# A helical minibinder against a DUF3806 domain-containing protein

The target, a DUF3806 domain-containing protein from Hyphomicrobiales: MSRPTNLADVARIARENASDFAMALDEFVDEFYLDHPDKAAQQRRLDPVPALVGDALIDAWIGAAGEHLAQRWGLQVPAWCHRPEHYALKDPAFFPPSRALRGILIVESPPAFRARLLFTRVEPLARARFPQGVPRAKVPLEWPPPEELREPAGARARKG

The starting minibinder: MTEEERKEIEHEELREGFAQFAKAAFKLYNFFKKKGDEKNKKAVWSIYEKVNDAVVDAALKPYQ

Predicted structure:
């Protein structure tokens, strides 16, 4: 339907069809990045209160994305990010799910994601539209990883 | 000290310790790989996997 302009739109799309969540989130994040360096515009994308999707994993991602983007880009964390339903995931989830990466994901995952039991790489919302001239978060493990730990091509394009 | 502060300190120690361990293990792994030393490459990888499993187990224990 219409392109999501905020996390409330992402939640609405995911409520209608959970399989659209990953694409909707990616589209929203692209718009968020295109606002840079306009912090007021970025804040307005985070402030609308998303409806709860009712899927613990999706609601955790929405809360993590909201809080992480506010923290990463120097915005005010919206109070809705701290609703209990955004922390309702019971089992840790790893992105990617590889067993051999799990320790690395625990090291790398940003605080807003870790707090919701989401274990990701250091830039979980990286997109091609990430603003030019803004440094990516530093990877704690700077040595070339063994082939057993390399992500498959296109892994960053998926949220699951 | 609050429970939340204690948890954060313990998590930081675990993360830092694993990051240091993994960096050294990858350095040795890549050294043996470049030498074609499959036996010692695999030995280093086995150790990495055991430590990774222990760190994951420790990090994921339920809170009281």
């Amino acid at each position: 339907m219409s392109r999501p302009t905020n996390l409330a739109d992402v939640a609405r799309i995911a409520r209608e069809n959970a399989s659209d969540f990953a694409m909707a989130l990616d589209e929203f994040v692209d718009e968020f990045y295109l606002d840079h360096p306009d912090k007021a515009a970025q804040q307005r994308r985070l402030d609308p209160v998303p409806a709860l999707v009712g899927d613990a994993l999706i609601d955790a991602w929405i809360g993590a994305a909201g809080e992480h983007l506010a923290q990463r880009w120097g915005l005010q964390v919206p109070a809705w990010c701290h609703r209990p339903e955004h922390y309702a995931l019971k089992d840790p989830a790893f992105f990617p799910p590889s067993r051999a990466l799990r320790g690395i994901l625990i090291v790398e995952s940003p605080p807003a994601f870790r707090a919701r039991l989401l274990f990701t790489r250091v830039e979980p919302l990286a997109r091609a539209r990430f603003p030019q001239g803004v440094p990516r978060a530093k990877v704690p493990l700077e040595w070339p990883p063994p082939e057993e730990l390399r992500e498959p091509a296109g892994a960053r394009a998926r949220k699951g | 000290m609050t429970e939340e502060e204690r948890k954060e300190i313990e998590h930081e120690e675990l993360r830092e310790g694993f990051a240091q361990f993994a960096k050294a293990a990858f350095k040795l792994y890549n050294f043996f790989k470049k030498k074609g030393d499959e036996k010692n490459k695999k030995a280093v990888w086995s150790i990495y996997e055991k430590v990774n499993d222990a760190v994951v187990d420790a990090a994921l224990k339920p809170y009281q």

The site included a helical stretch of the target around R99 to V107, loop residues P92, F94 and F119, and a proline-rich segment from L141 to L149. The 64-residue binder met it with two helices, and every residue numbered above 64 here belongs to the target. All structures and outcomes were computed predictions, and none was measured in a laboratory.

Each variant was built on the current lead, initially the starting design, and compared with it.

## Helix 1 and the target's helical face

E4K+E8Q+N30D left predicted affinity about the same. Binder positions 4 and 8 had little or no contact with the target. N30 had hydrogen-bonded to the backbone of target P144, and D30 did not, while binder K23 lost contact with W143. Neither interaction appeared essential, and the swaps were not kept.

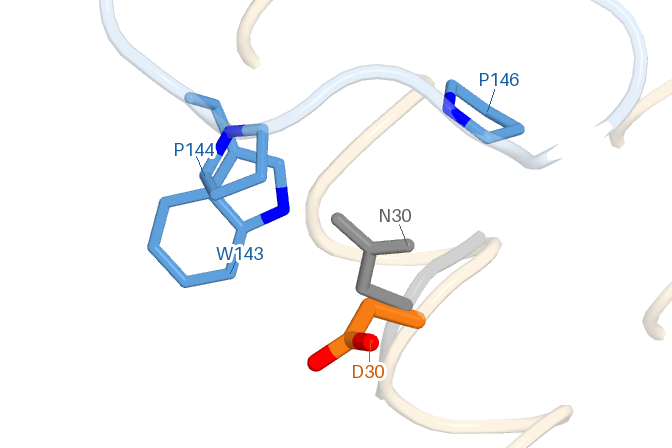
N30D near target W143, P144 and P146, with the old side chain gray, the new one orange and target residues blue. These views use one predicted model apiece and draw its polar contacts as dashes; the description keeps to bonds found in a majority of the models.

With R15K+F18W+K27T, predicted binding was weaker. Binder K15 stayed against V107 and reached P140, W18 added V107 to the G103 and I104 contacts of F18, and T27 gave up a faint touch on W143. Elsewhere, binder H11 gained a hydrogen bond to R114 and V56 left I106. These mixed changes did not clearly explain the decline.

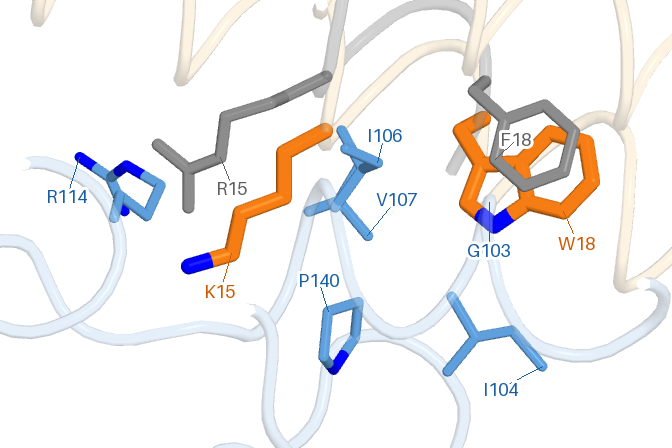
F18W and R15K with target G103, I104, V107, R114 and P140.

F18I+F26Y gave much lower predicted affinity, and the binder could not be placed reliably. F18 had covered target G103 and I104, where glycine's lack of a side chain leaves room for a flat ring. F26 had sat among nonpolar I104, L141, P146 and L149. Losing the first ring or adding a hydroxyl to the second could have been responsible.

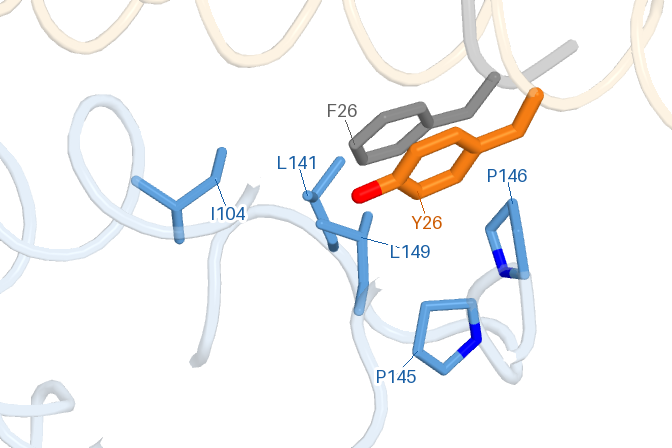
F26Y among target I104, L141, P146 and L149.

## The proline-rich segment and its neighbors

Predicted binding was far weaker for W45I+N52S, which had no dependable docked structure. On binder helix 2, W45 had spanned target A100, P146, E148 and L149, and N52 had hydrogen-bonded to the backbone of R99 and G103. Both replacements were smaller and may have fallen short of these partners.

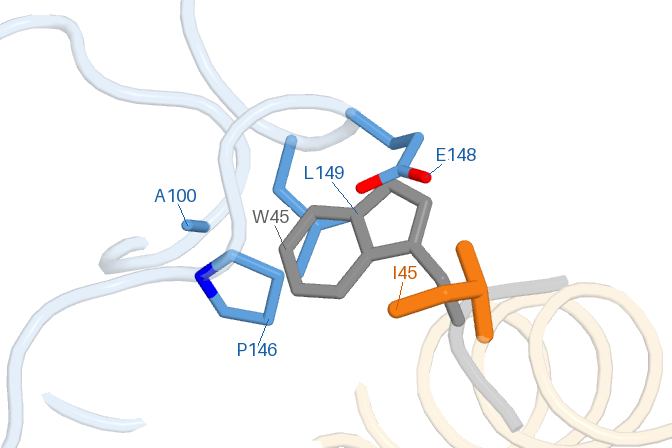
W45I beside target A100, P146, E148 and L149.

F26K+W45F made predicted affinity much higher and became the current lead. The binder shifted on the target. K26 lay along L141 and W143 and hydrogen-bonded to the backbone of E142, a role suited to lysine's hydrocarbon stem and polar tip. F45 kept the A100 and E148 contacts of W45 but exchanged P146 and L149 for W143 and P144.

Binder Y29 and Y48 also came against target W143, while K23 left it. Gathering aromatic rings around this tryptophan plausibly drove the gain, although neither swap was tested alone.

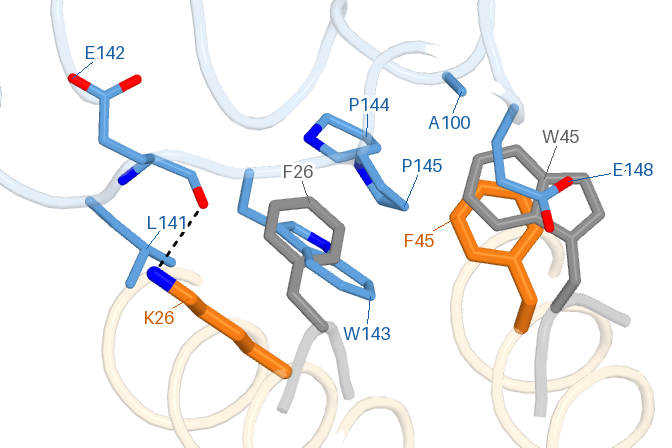
W45F and F26K with target A100, L141, E142, W143, P144 and E148.

Against this new lead, F18S+Y29M had far lower predicted affinity and no trustworthy placement. Serine removed the binder's ring over G103 and I104. Methionine replaced a tyrosine that had rested on target W143, P145 and E148 and hydrogen-bonded to E148. Either loss might have sufficed.

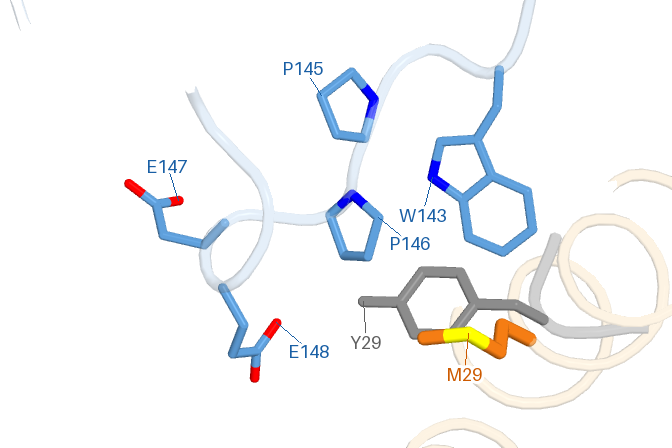
Y29M near target W143, P145 and E148.

A19M+E49D made predicted binding much weaker, leaving the arrangement of the complex uncertain. Binder A19 had touched V107, where methionine may have been too bulky. E49 had formed a salt bridge with target R99, and aspartate, though equally charged, is one carbon shorter and may have reached it poorly.

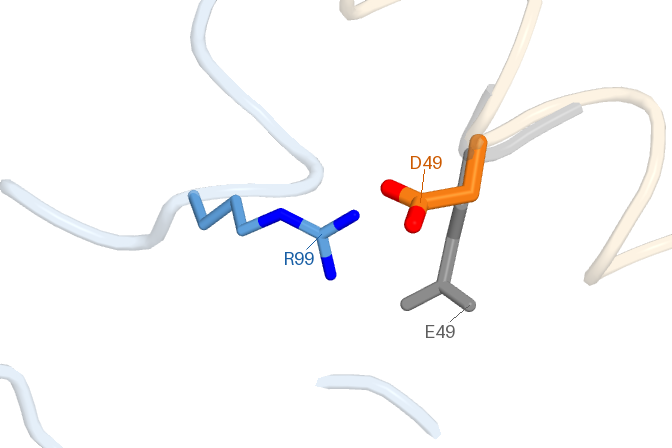
E49D and target R99, with the variant overlaid on the lead's pose.

For K26F+Y48F+L60I, predicted affinity was far lower, and no reliable complex emerged. The first two swaps removed the polar groups with which binder K26 and Y48 had bonded to the target backbone at E142 and A100. The third reshaped the side chain facing P92 and F119. The lost hydrogen bonds were a plausible cause, but were not isolated.

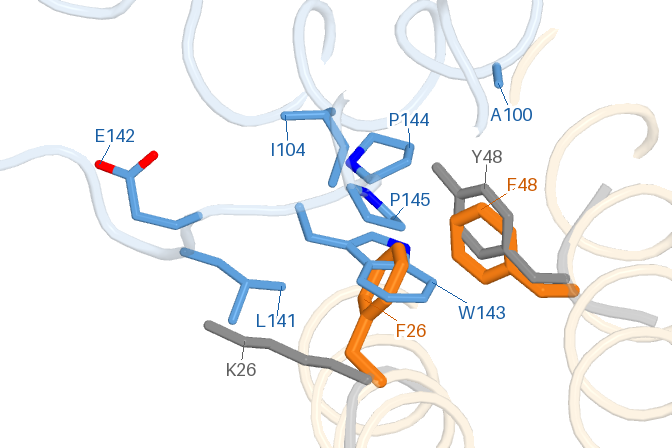
K26F and Y48F overlaid on the lead's pose, near target A100, E142, W143 and P144.

## The P92 loop patch and the surroundings of W143

A22L+A25R+L60W produced no clear change in predicted binding and was set aside. In a shifted pose, binder L22 met I104 and L141 more fully than alanine had, and R25 formed a salt bridge with E148. W60 kept P92 but traded F119 for L117. Binder R15 lost I106 and K23 lost L141, so gains and losses may have canceled.

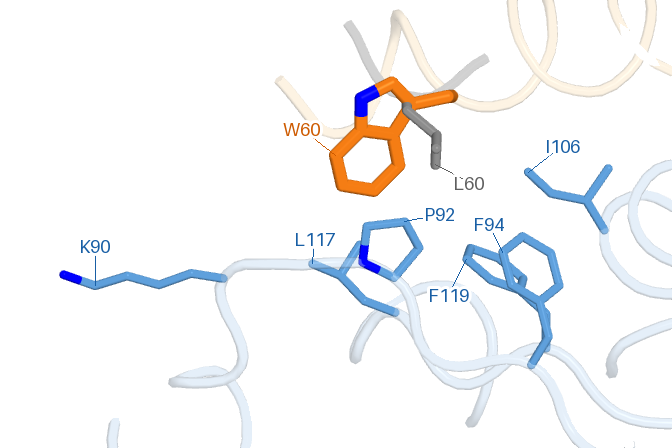
L60W with target P92, F94, L117 and F119.

Much weaker predicted binding followed F45R+L60Y, with the binder's position unresolved. Arginine put a charge where F45 had fitted against target A100, W143 and P144, and tyrosine brought a polar ring to P92 and F119. Since position 60 had just accommodated tryptophan, F45R seemed the likelier cause, though this was only an inference.

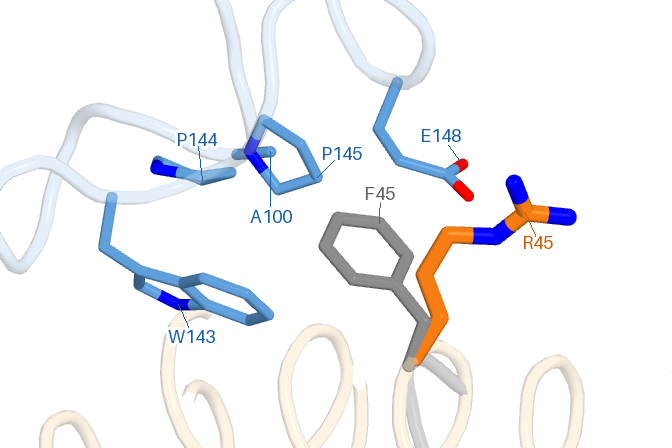
F45R overlaid on the lead's pose, beside target A100, W143, P144 and E148.

Y29N+Y48M also had far lower predicted affinity. The binder moved, and N29 held none of the tyrosine's contacts with W143, P145 and E148. M48 still touched W143 and P144 but lacked the hydrogen bond to the A100 backbone. This suggested that one or both tyrosines mattered for combining a broad ring with a hydroxyl.

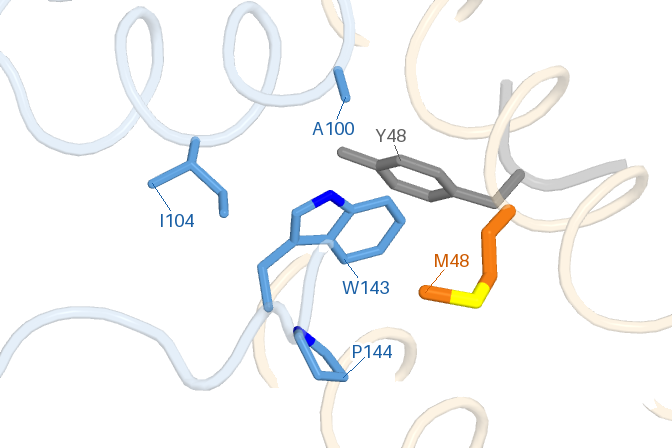
Y48M near target A100, I104, W143 and P144.

## The I106 and V107 surface and the rim

R15M+A19S+Q64F gave stronger predicted binding, and all three swaps passed into the current lead. Binder R15 had rested on I106 and V107 with its positive charge close to target R114. M15 kept both nonpolar contacts without that repulsion, a likely but unisolated reason for the gain. S19 only grazed V107, and position 64 made no lasting contact before or after.

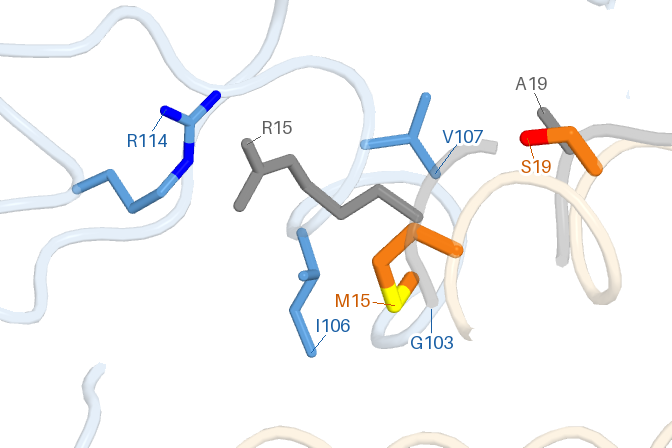
R15M and A19S with target I106, V107 and R114.

Predicted affinity was essentially unchanged by K33S+V55F, so the lead stood. The binder lost its salt bridge from K33 to target E147, while F55 reached G103, I106 and V107, which valine had not. Binder F18 and Y48 lost some contacts, perhaps offsetting the new ring.

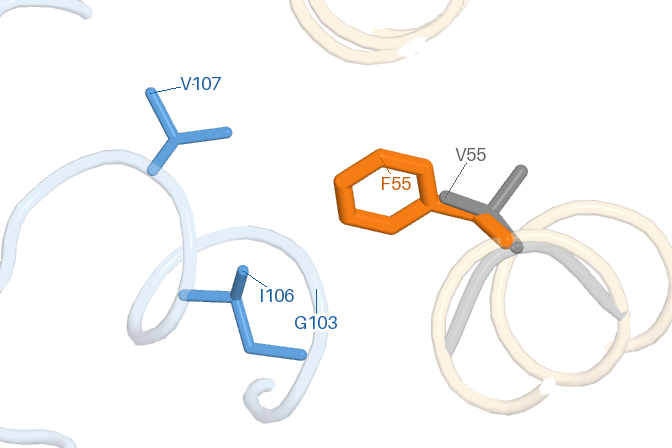
V55F beside target G103, I106 and V107.

E8Q+K27E made no appreciable difference to predicted binding and was not kept. Neither binder position engaged the target before or after, which probably explained why even a charge reversal was tolerated.

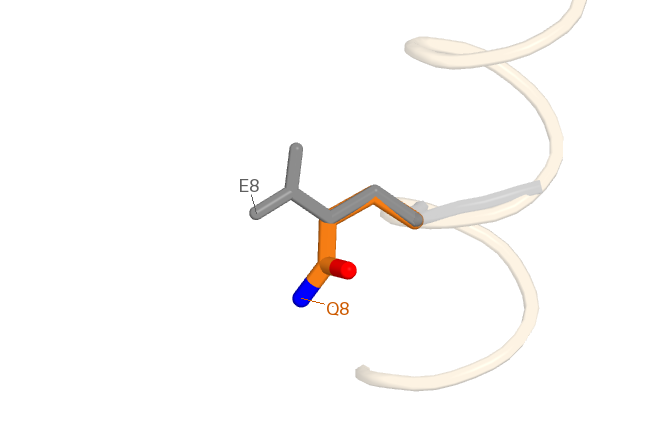
E8Q, with no target residue near enough to be drawn.

With H11L+Q20D+V55F, predicted affinity again stayed level and the lead was retained. Binder H11 had only brushed I106, and neither L11 nor D20 held a contact. F55 once more covered G103, I106 and V107, while binder L60 lost F94 and I106. The added ring seemed to redistribute contacts without a net benefit.

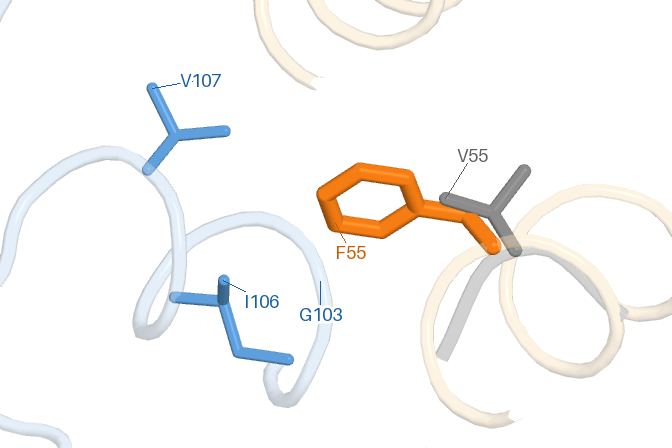
V55F in this variant, with target G103, I106 and V107.

N52K+L60M led to far weaker predicted binding and no credible docking. Binder N52 had bonded to the target backbone at R99 and G103. Lysine could hardly copy that compact amide's geometry, and it brought positive charge near R99 and R102. Methionine may also have fitted P92, F94, I106 and F119 less well than leucine.

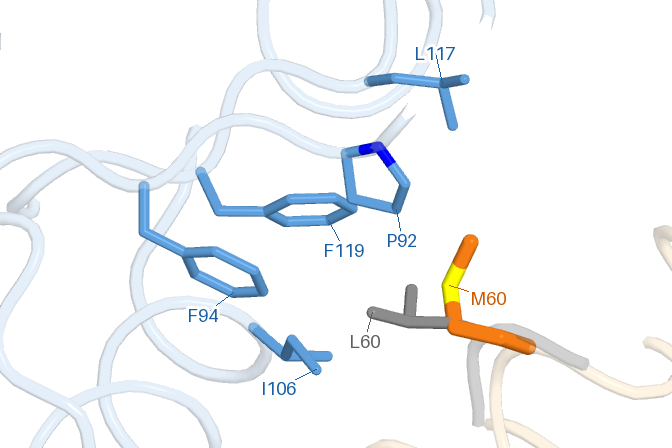
L60M overlaid on the lead's pose, among target P92, F94, I106 and F119.

## The interface as a whole

The best design carried R15M+A19S+F26K+W45F+Q64F, and its predicted affinity was much higher than that of the starting design, with a confidently modelled interface.

Its sequence: MTEEERKEIEHEELMEGFSQFAKAAKKLYNFFKKKGDEKNKKAVFSIYEKVNDAVVDAALKPYF

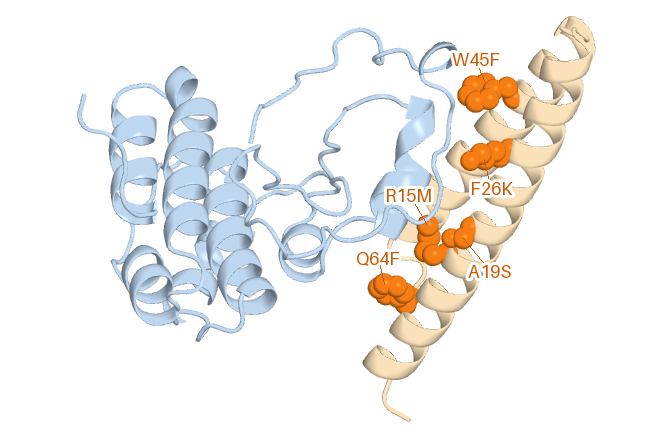
The final complex, with the target pale blue, the binder pale orange and the side chains that differ from the start as orange spheres.

The predictions favored a binder that surrounded target W143 with K26, Y29, F45 and Y48, combining nonpolar surface with hydrogen bonds to E148 and the backbone of E142 and A100. Along the target helix, they favored phenylalanine at binder position 18 over G103, asparagine at 52 for backbone hydrogen bonds, and acidic E49 and D53 facing R99. Nonpolar M15, V56 and L60 covered the surface from V107 and I106 to the P92 loop patch, with no positive charge at position 15 to oppose R114.

The changes to avoid, each seen only alongside other swaps, were removing the rings at binder positions 18, 29, 45 or 48, replacing N52, and enlarging position 19 while shortening E49. Swaps on the binder's noncontacting surface, and extra contacts from positions 22, 25 and 55, brought no clear predicted gain.